Engineer: The target is bis(5'-nucleosyl)-tetraphosphatase [asymmetrical] from Protochlamydia: MPLKKDYSYGIIPIQRKEDKWYVLLIQQQAGHWSFPKGHADANESPKQAAERELFEETGLKITSYLSEEVFLEHYIFTFNKQRIDKTVAYFAALVEGEVVIQWSEIRSSQWILLSEACEKISFPEGKKLCHSVLKLLNLD

The starting design is a 68-residue minibinder: NEMEEIDERVEEIYDEVLEDASRKYGISEDELEEAVDAAGEYPVSSLDELEAFAAHMERVAREYAESQ

Modelled complex:
């Protein structure tokens, strides 16, 4: 029996400081760490949705994309008593600005060395995606 | 198949935790369900994650009840 499908889009927000790569992780209200993401509004492209959600959740804006690669995450969770088949498309990008989190949805955020980020991400599917980002930057 | 088994057990856990929390804390199952949904997505992709999922739901319900 097919599950309800759902799609979200996000930016993997990266900065280069003192010859090191950093990524921003956000903490959901339940305490779990991941990259910022959300649903597309009507008539948004995947990248438009990802950029808007980054800004809404963190106040950050992209300066450039690091790759044409789309990083896909897939998992199943429960919402409104329904099992949801979720696909998230992430784009890796350099970002700028000062973090101001959307407190209604986000408990906290943390800039972390990218080489350490995969361990901090809470769920296996996100860790796997994070390792792909490490590979993109030759840090694996 | 395993995915069908996971789905069935997740549904059982979901229903049991909400029912038990509702009785324990005196909060409606609908209100508790909204709190669980608002806490964020919790992926469950294998049978060995079911115990952690149950603990997660119990924690969210308890924390919500304590904040009331």
């Amino acid at each position: 029996m097919p599950l309800k499908k759902d799609y979200s889009y996000g930016i993997i927000p990266i900065q280069r400081k003192e010859d090191k790569w950093y990524v921003l992780l956000i903490q959901q209200q339940a305490g779990h760490w991941s990259f910022p993401k959300g649903h597309a509004d009507a008539n948004e492209s995947p990248k438009q949705a990802a950029e808007r959600e980054l800004f809404e959740e963190t106040g950050l804006k992209i300066t450039s994309y690091l790759s044409e690669e789309v990083f896909l995450e897939h998992y199943i969770f429960t919402f409104n008593k329904q099992r949801i088949d979720k696909t998230v498309a992430y784009f890796a990008a350099l970002v700028e600005g000062e973090v101001v989190i959307q407190w209604s949805e986000i408990r906290s955020s943390q800039w972390i060395l990218l080489s350490e980020a995969c361990e901090k991400i809470s769920f296996p599917e996100g860790k796997k995606l994070c390792h792909s980002v490490l590979k993109l930057l030759n840090l694996d | 198949n395993e995915m069908e088994e996971i789905d069935e057990r997740v549904e059982e856990i979901y229903d049991e935790v909400l029912e038990d929390a509702s009785r324990k804390y005196g909060i409606s199952e609908d209100e508790l369900e909204e709190a669980v949904d608002a806490a964020g997505e919790y992926p469950v992709s294998s049978l060995d994650e079911l115990e952690a999922f149950a603990a997660h739901m119990e924690r969210v319900a308890r924390e919500y009840a304590e904040s009331q």

How does it sit?

Analyst: Every structure and every verdict on binding here is computed rather than measured. The binder has three helices, and the loop between the second and third lies along a target strand. In that loop, E41 forms salt bridges with target K37 and K86, Y42 and P43 rest against target aromatic rings, and V44 pairs its backbone with target I76. Helices 1 and 2 meet the target stretch from I76 to R83, while R59 in helix 3 hydrogen-bonds to the backbone of target A30. This design is the reference until a trial improves on it.

Engineer: What does D7V+Y42R+P43I do?

Analyst: The modelled interaction gets far weaker, and no reliable pose emerges. The mutations remove helix 1's salt bridge to target R83 and replace the loop residues lying against target H32, Y75 and F123. Any of these could matter, and the trial cannot separate them.

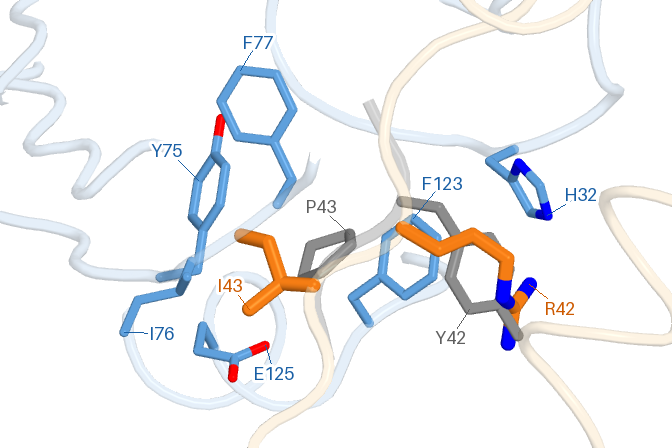
Binder P43I and Y42R overlaid on the earlier pose near target H32, Y75 and F123, with old side chains gray, new ones orange and target residues blue. Dashes in these pictures mark polar contacts in a single prediction; the text goes by what most predictions agree on, which may be fewer bonds.

Engineer: And H56E, in helix 3?

Analyst: It is predicted to be strongly deleterious. The histidine only grazes target A30 and H32, yet the glutamate variant cannot be placed with confidence. Such light contacts do not explain so large an effect.

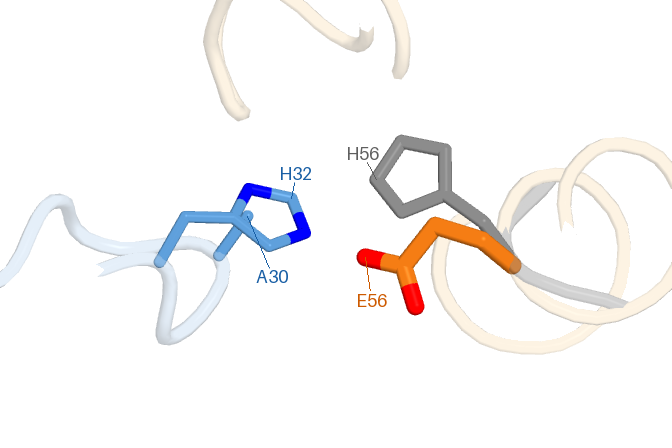
Binder H56E beside target A30 and H32.

Engineer: How about P43R in the loop?

Analyst: The modelled interface deteriorates sharply, leaving the pose uncertain. Proline fits against target Y75 and F123 and restricts the backbone just before V44. A long, charged arginine probably supplies neither that fit nor that stiffness.

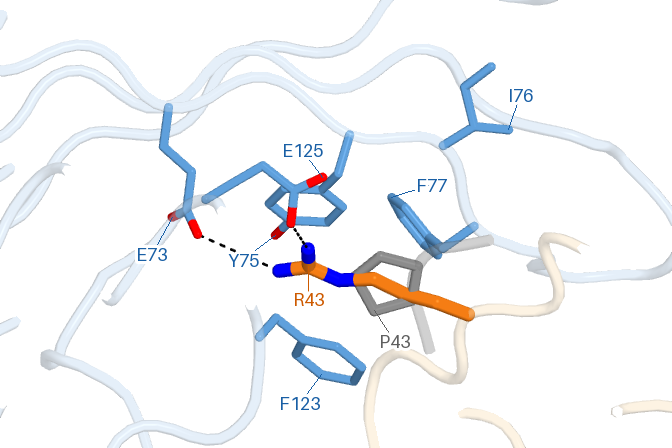
Binder P43R among target E73, Y75, F123 and E125.

Engineer: What happens with E33Q, in helix 2?

Analyst: The modelled interaction gets stronger. Glutamate lies against target K81 and hydrogen-bonds to its backbone. Glutamine still touches K81, but now contacts target N80 and hydrogen-bonds there instead. An amide can both donate and accept hydrogen bonds, which may suit this target loop. E33Q joins the reference.

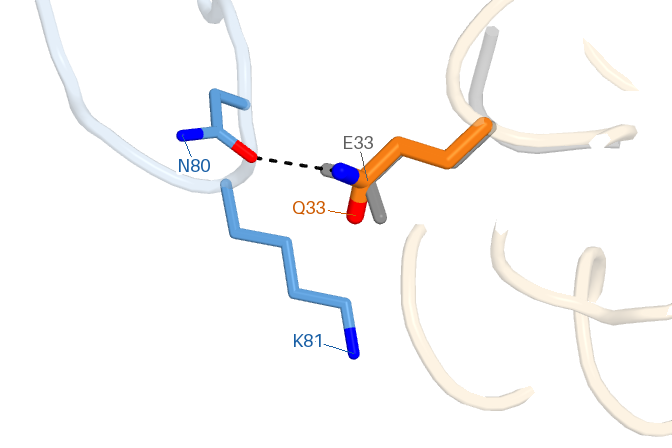
Binder E33Q beside target N80 and K81.

Engineer: What about E11M, in helix 1?

Analyst: It is predicted to be very harmful in this design. Binder E11 has no consistent target partner and the variant has no dependable pose, so the contacts offer no explanation.

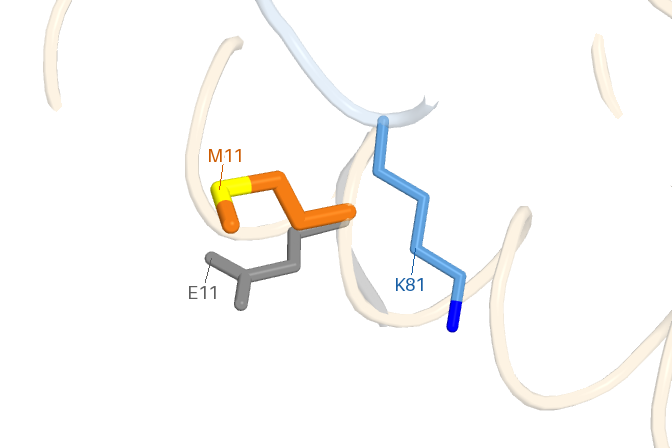
Binder E11M overlaid on the earlier pose near target K81.

Engineer: How does E41Q fare?

Analyst: The modelled interaction gets much weaker, with no trustworthy placement. This loop glutamate pairs with target K37 and K86, hydrogen-bonds to target Y75, and lies against that ring and target F77. Glutamine has nearly the same shape, which suggests that the negative charge is what the lysines need.

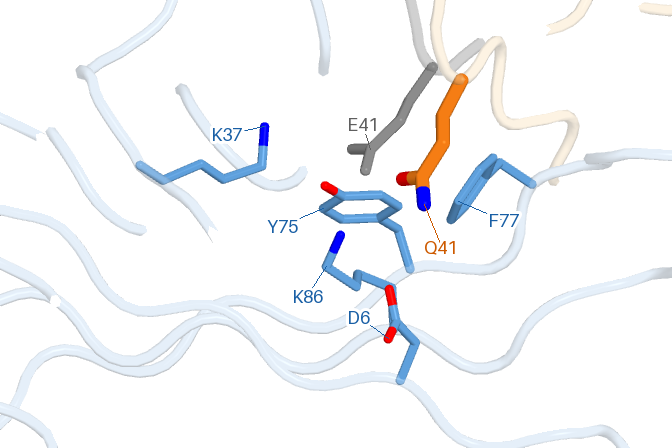
Binder E41Q overlaid on the earlier pose among target K37, Y75, F77 and K86.

Engineer: And D37N, in helix 2?

Analyst: That mutation is predicted to be highly deleterious, and the pose is unresolved. Aspartate sits against target F79 and hydrogen-bonds to the backbone of target N80. A carboxylate is a strong acceptor for a backbone NH, and a neutral amide may be an inadequate substitute.

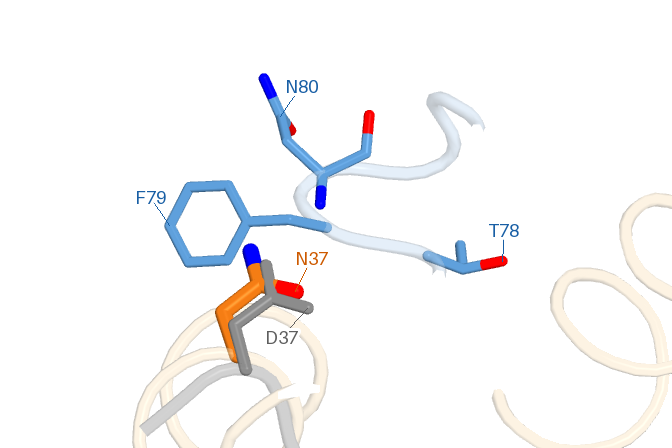
Binder D37N overlaid on the earlier pose beside target T78, F79 and N80.

Engineer: What comes of M3L+E11M+S45N?

Analyst: The modelled interface improves, and all three mutations enter the reference. In helix 1, binder L3 touches target I76 more lightly than methionine does, while M11 now lies across target T78, K81 and R83. In the loop, serine's faint contact with target E125 gives way to an asparagine that rests on target Y75 and hydrogen-bonds to the I76 backbone. Meanwhile, binder D15 loses a salt bridge to target K81, and Q33 lets go of target N80.

No single mutation can take the credit. Since E11M alone is predicted to be very harmful, its effect seems to depend on the accompanying changes.

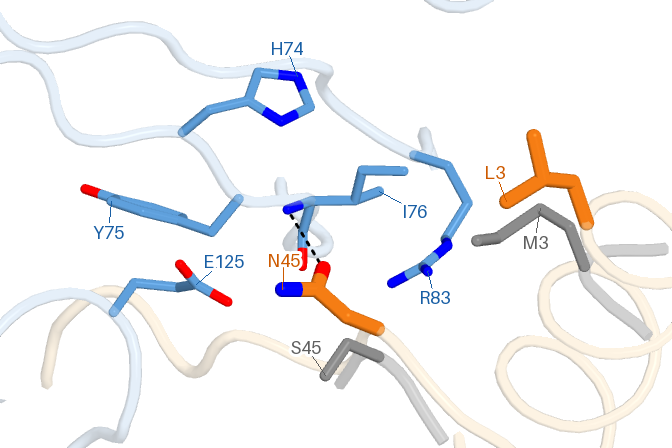
Binder S45N and M3L with target Y75, I76 and E125.

Engineer: What is the outcome for D7E+A38G+Y42F?

Analyst: The combination is predicted to be harmful. Binder E7 still touches target R83 but lacks the salt bridge, G38 gives up a faint contact with target Q29, and F42 keeps tyrosine's contacts with target H32 and F123. Binder Q33 regains its hydrogen bond to target N80, but M11 leaves target T78 and E49 approaches the like-charged target E125. Glycine might also loosen helix 2, though no one cause is isolated.

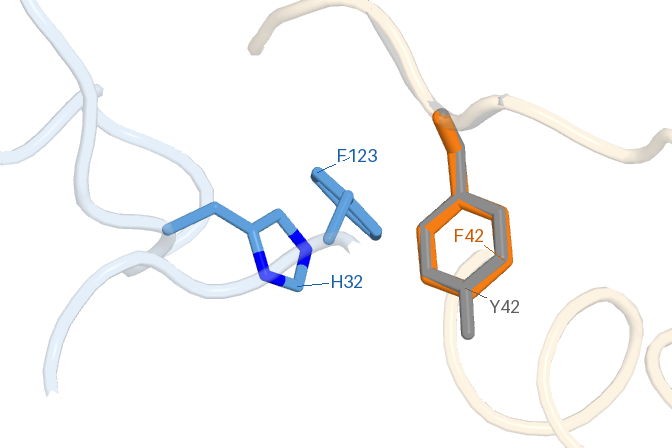
Binder Y42F against target H32 and F123.

Engineer: What does D37E do?

Analyst: The modelled interface deteriorates badly, with no clear pose. The charge is preserved, but the extra methylene may push the carboxylate out of position at target F79 and N80. Taken with D37N, this suggests that both length and charge matter.

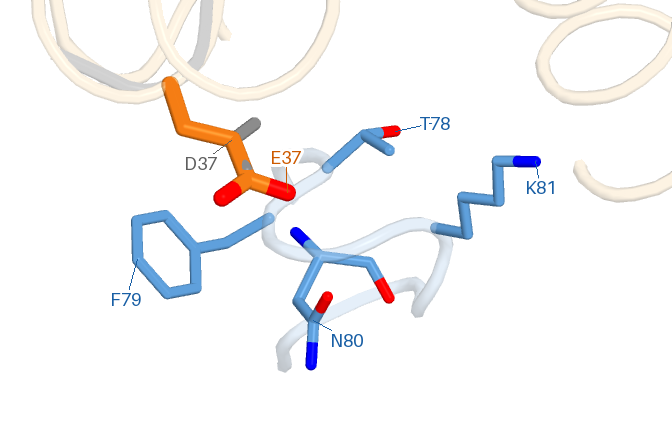
Binder D37E overlaid on the earlier pose near target F79, N80 and K81.

Engineer: And G40Y+E41W+P43F, all in the loop?

Analyst: Together they are predicted to be severely deleterious, and no convincing pose remains. Bulky rings replace a glycine that skims target Q28, the glutamate that pairs with target K37 and K86, and the proline against target Y75 and F123. Lost charge and crowding are both plausible causes.

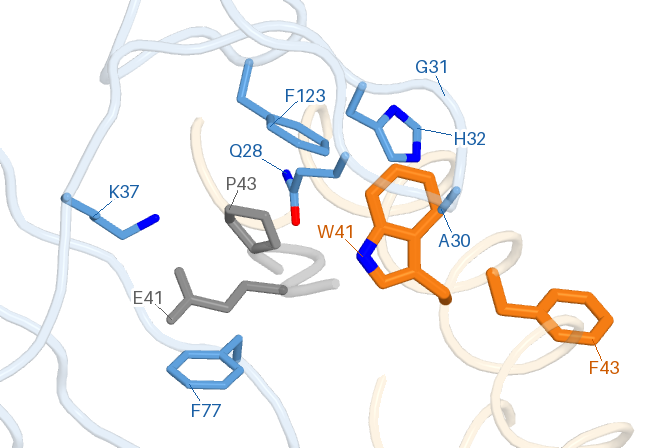
Binder E41W and P43F overlaid on the earlier pose among target Q28, K37, F77 and F123.

Engineer: How does P43Y compare with the reference?

Analyst: The modelled interaction gets far weaker. Tyrosine keeps proline's partners, target Y75 and F123, and also reaches target E125 and E73, hydrogen-bonding to the latter. Binder Q33 recovers its bond to target N80, while M11 slips off target T78. These contacts do not account for the drop. As with arginine, the cost may lie in losing proline's compact, rigid ring.

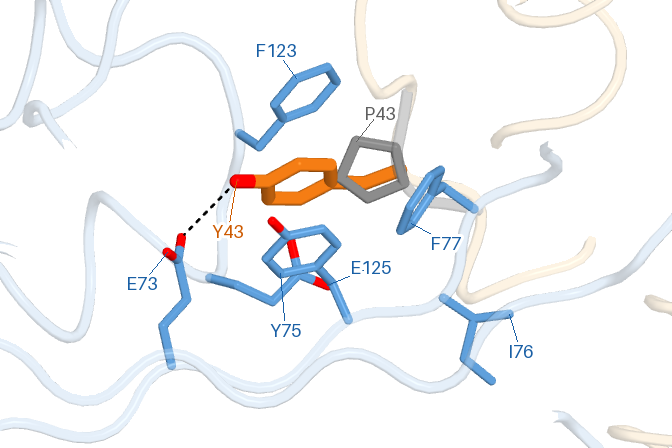
Binder P43Y among target E73, Y75, F123 and E125.

Engineer: What about D7G+V10I+M11L, along helix 1?

Analyst: It is predicted to be roughly neutral, so the reference stays. Glycine gives up the salt bridge to target R83, position 10 shifts from R83 to target I76, F77 and T78, and L11 keeps target K81 and R83 but not T78. Binder I6 gains contact with target I76, and N45 bonds to the backbone of target H74. Against that, binder A39 loses target A30, V44 loses its bond to target R83, and E41 nears the like-charged target D6. Gains and losses may simply cancel.

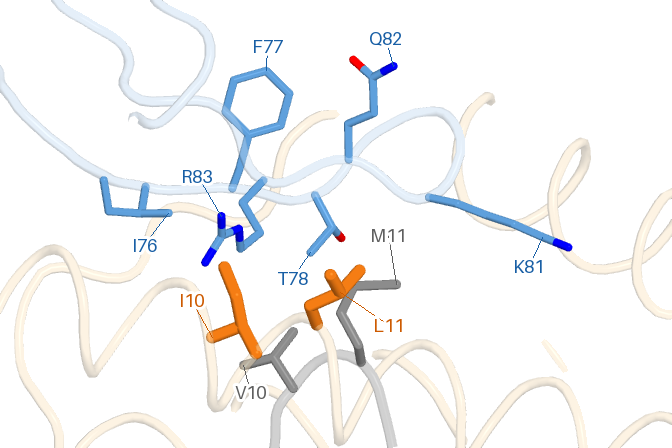
Binder M11L and V10I with target I76, F77, T78, K81 and R83.

Engineer: How does L3I+V44L+R59A turn out?

Analyst: The modelled interface deteriorates greatly, and the binder's placement becomes doubtful. In the reference, binder L3 and R59 only brush target I76 and H32 respectively, whereas the V44 backbone hydrogen-bonds to target I76 and R83. Leucine might disturb that pairing, but the other mutations cannot be cleared.

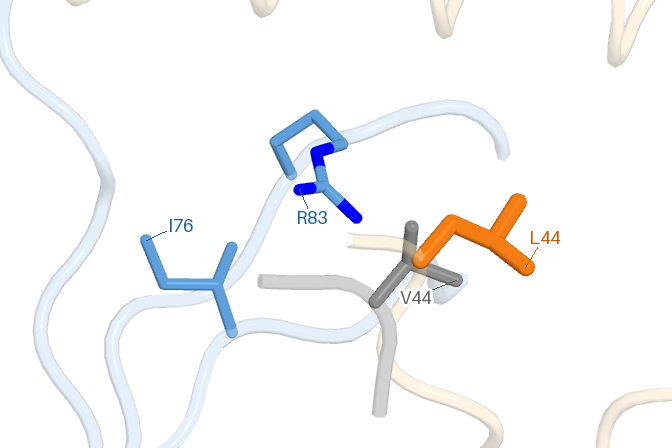
Binder V44L overlaid on the earlier pose beside target I76 and R83.

Engineer: And D7N?

Analyst: This mutation is predicted to be beneficial and is carried into the reference. Asparagine stays against target R83, exchanging the salt bridge for a hydrogen bond. Binder A39 stops resting against target A30, and E49 comes close to target E125, another acid. Negative charge appears dispensable at position 7, although the contacts do not show why the amide does better.

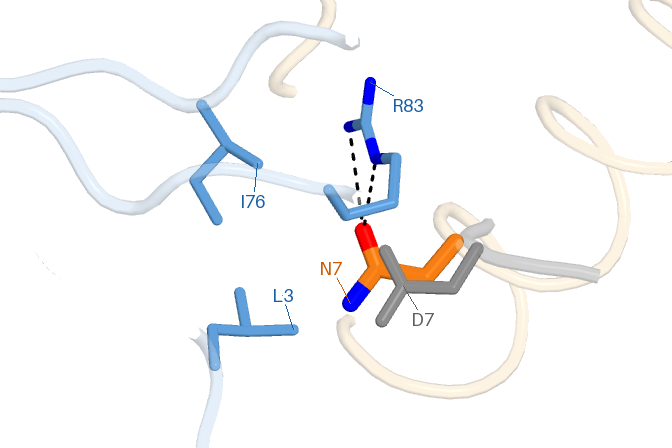
Binder D7N with target L3, I76 and R83.

Engineer: What happens with V10R, in helix 1?

Analyst: The modelled interaction gets much weaker, without a credible pose. Valine sits against target R83, so arginine could bring both crowding and charge repulsion. That would fit the tolerance of uncharged isoleucine in the earlier combination.

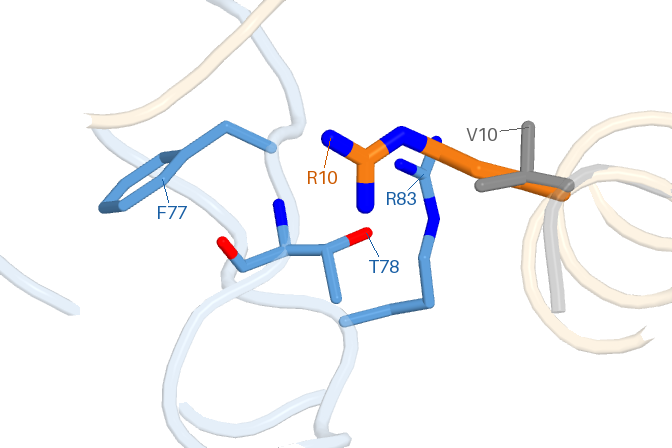
Binder V10R overlaid on the earlier pose near target F77, T78 and R83.

Engineer: Which design is best overall?

Analyst: The one carrying M3L+D7N+E11M+E33Q+S45N, whose modelled interaction is far stronger than the starting design's and whose interface is confidently predicted: NELEEINERVMEIYDEVLEDASRKYGISEDELQEAVDAAGEYPVNSLDELEAFAAHMERVAREYAESQ

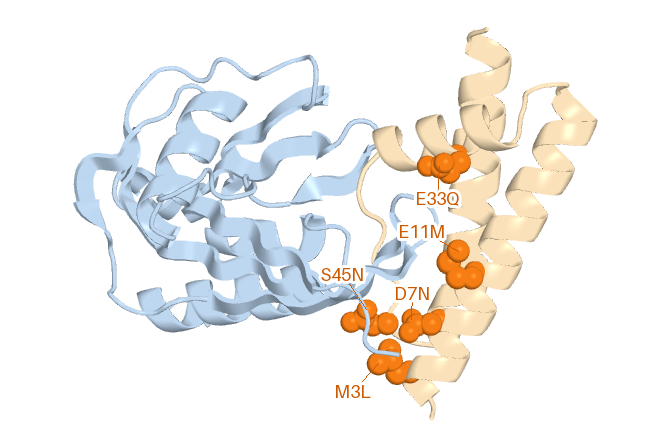
The final complex, with the target pale blue, the binder pale orange and side chains that differ from the start as orange spheres.

Engineer: So what does this target want from a binder?

Analyst: The predictions favor two precisely placed acids on the binder: E41 at target K37 and K86, and the short D37 at the backbone of target N80. They favor proline at 43 against target Y75 and F123. The best design also keeps an aromatic ring at 42 and V44's backbone pairing with target I76, though neither position is tested alone.

Around that core, they favor neutral amides at binder positions 7 and 33, facing target R83 and K81. Asparagine at 45 and methionine at 11 are supported only together with leucine at 3. The changes to avoid, by these predictions, are neutralizing E41 or D37, lengthening D37, putting a large side chain at 43, and introducing arginine at 10 or glutamate at 56.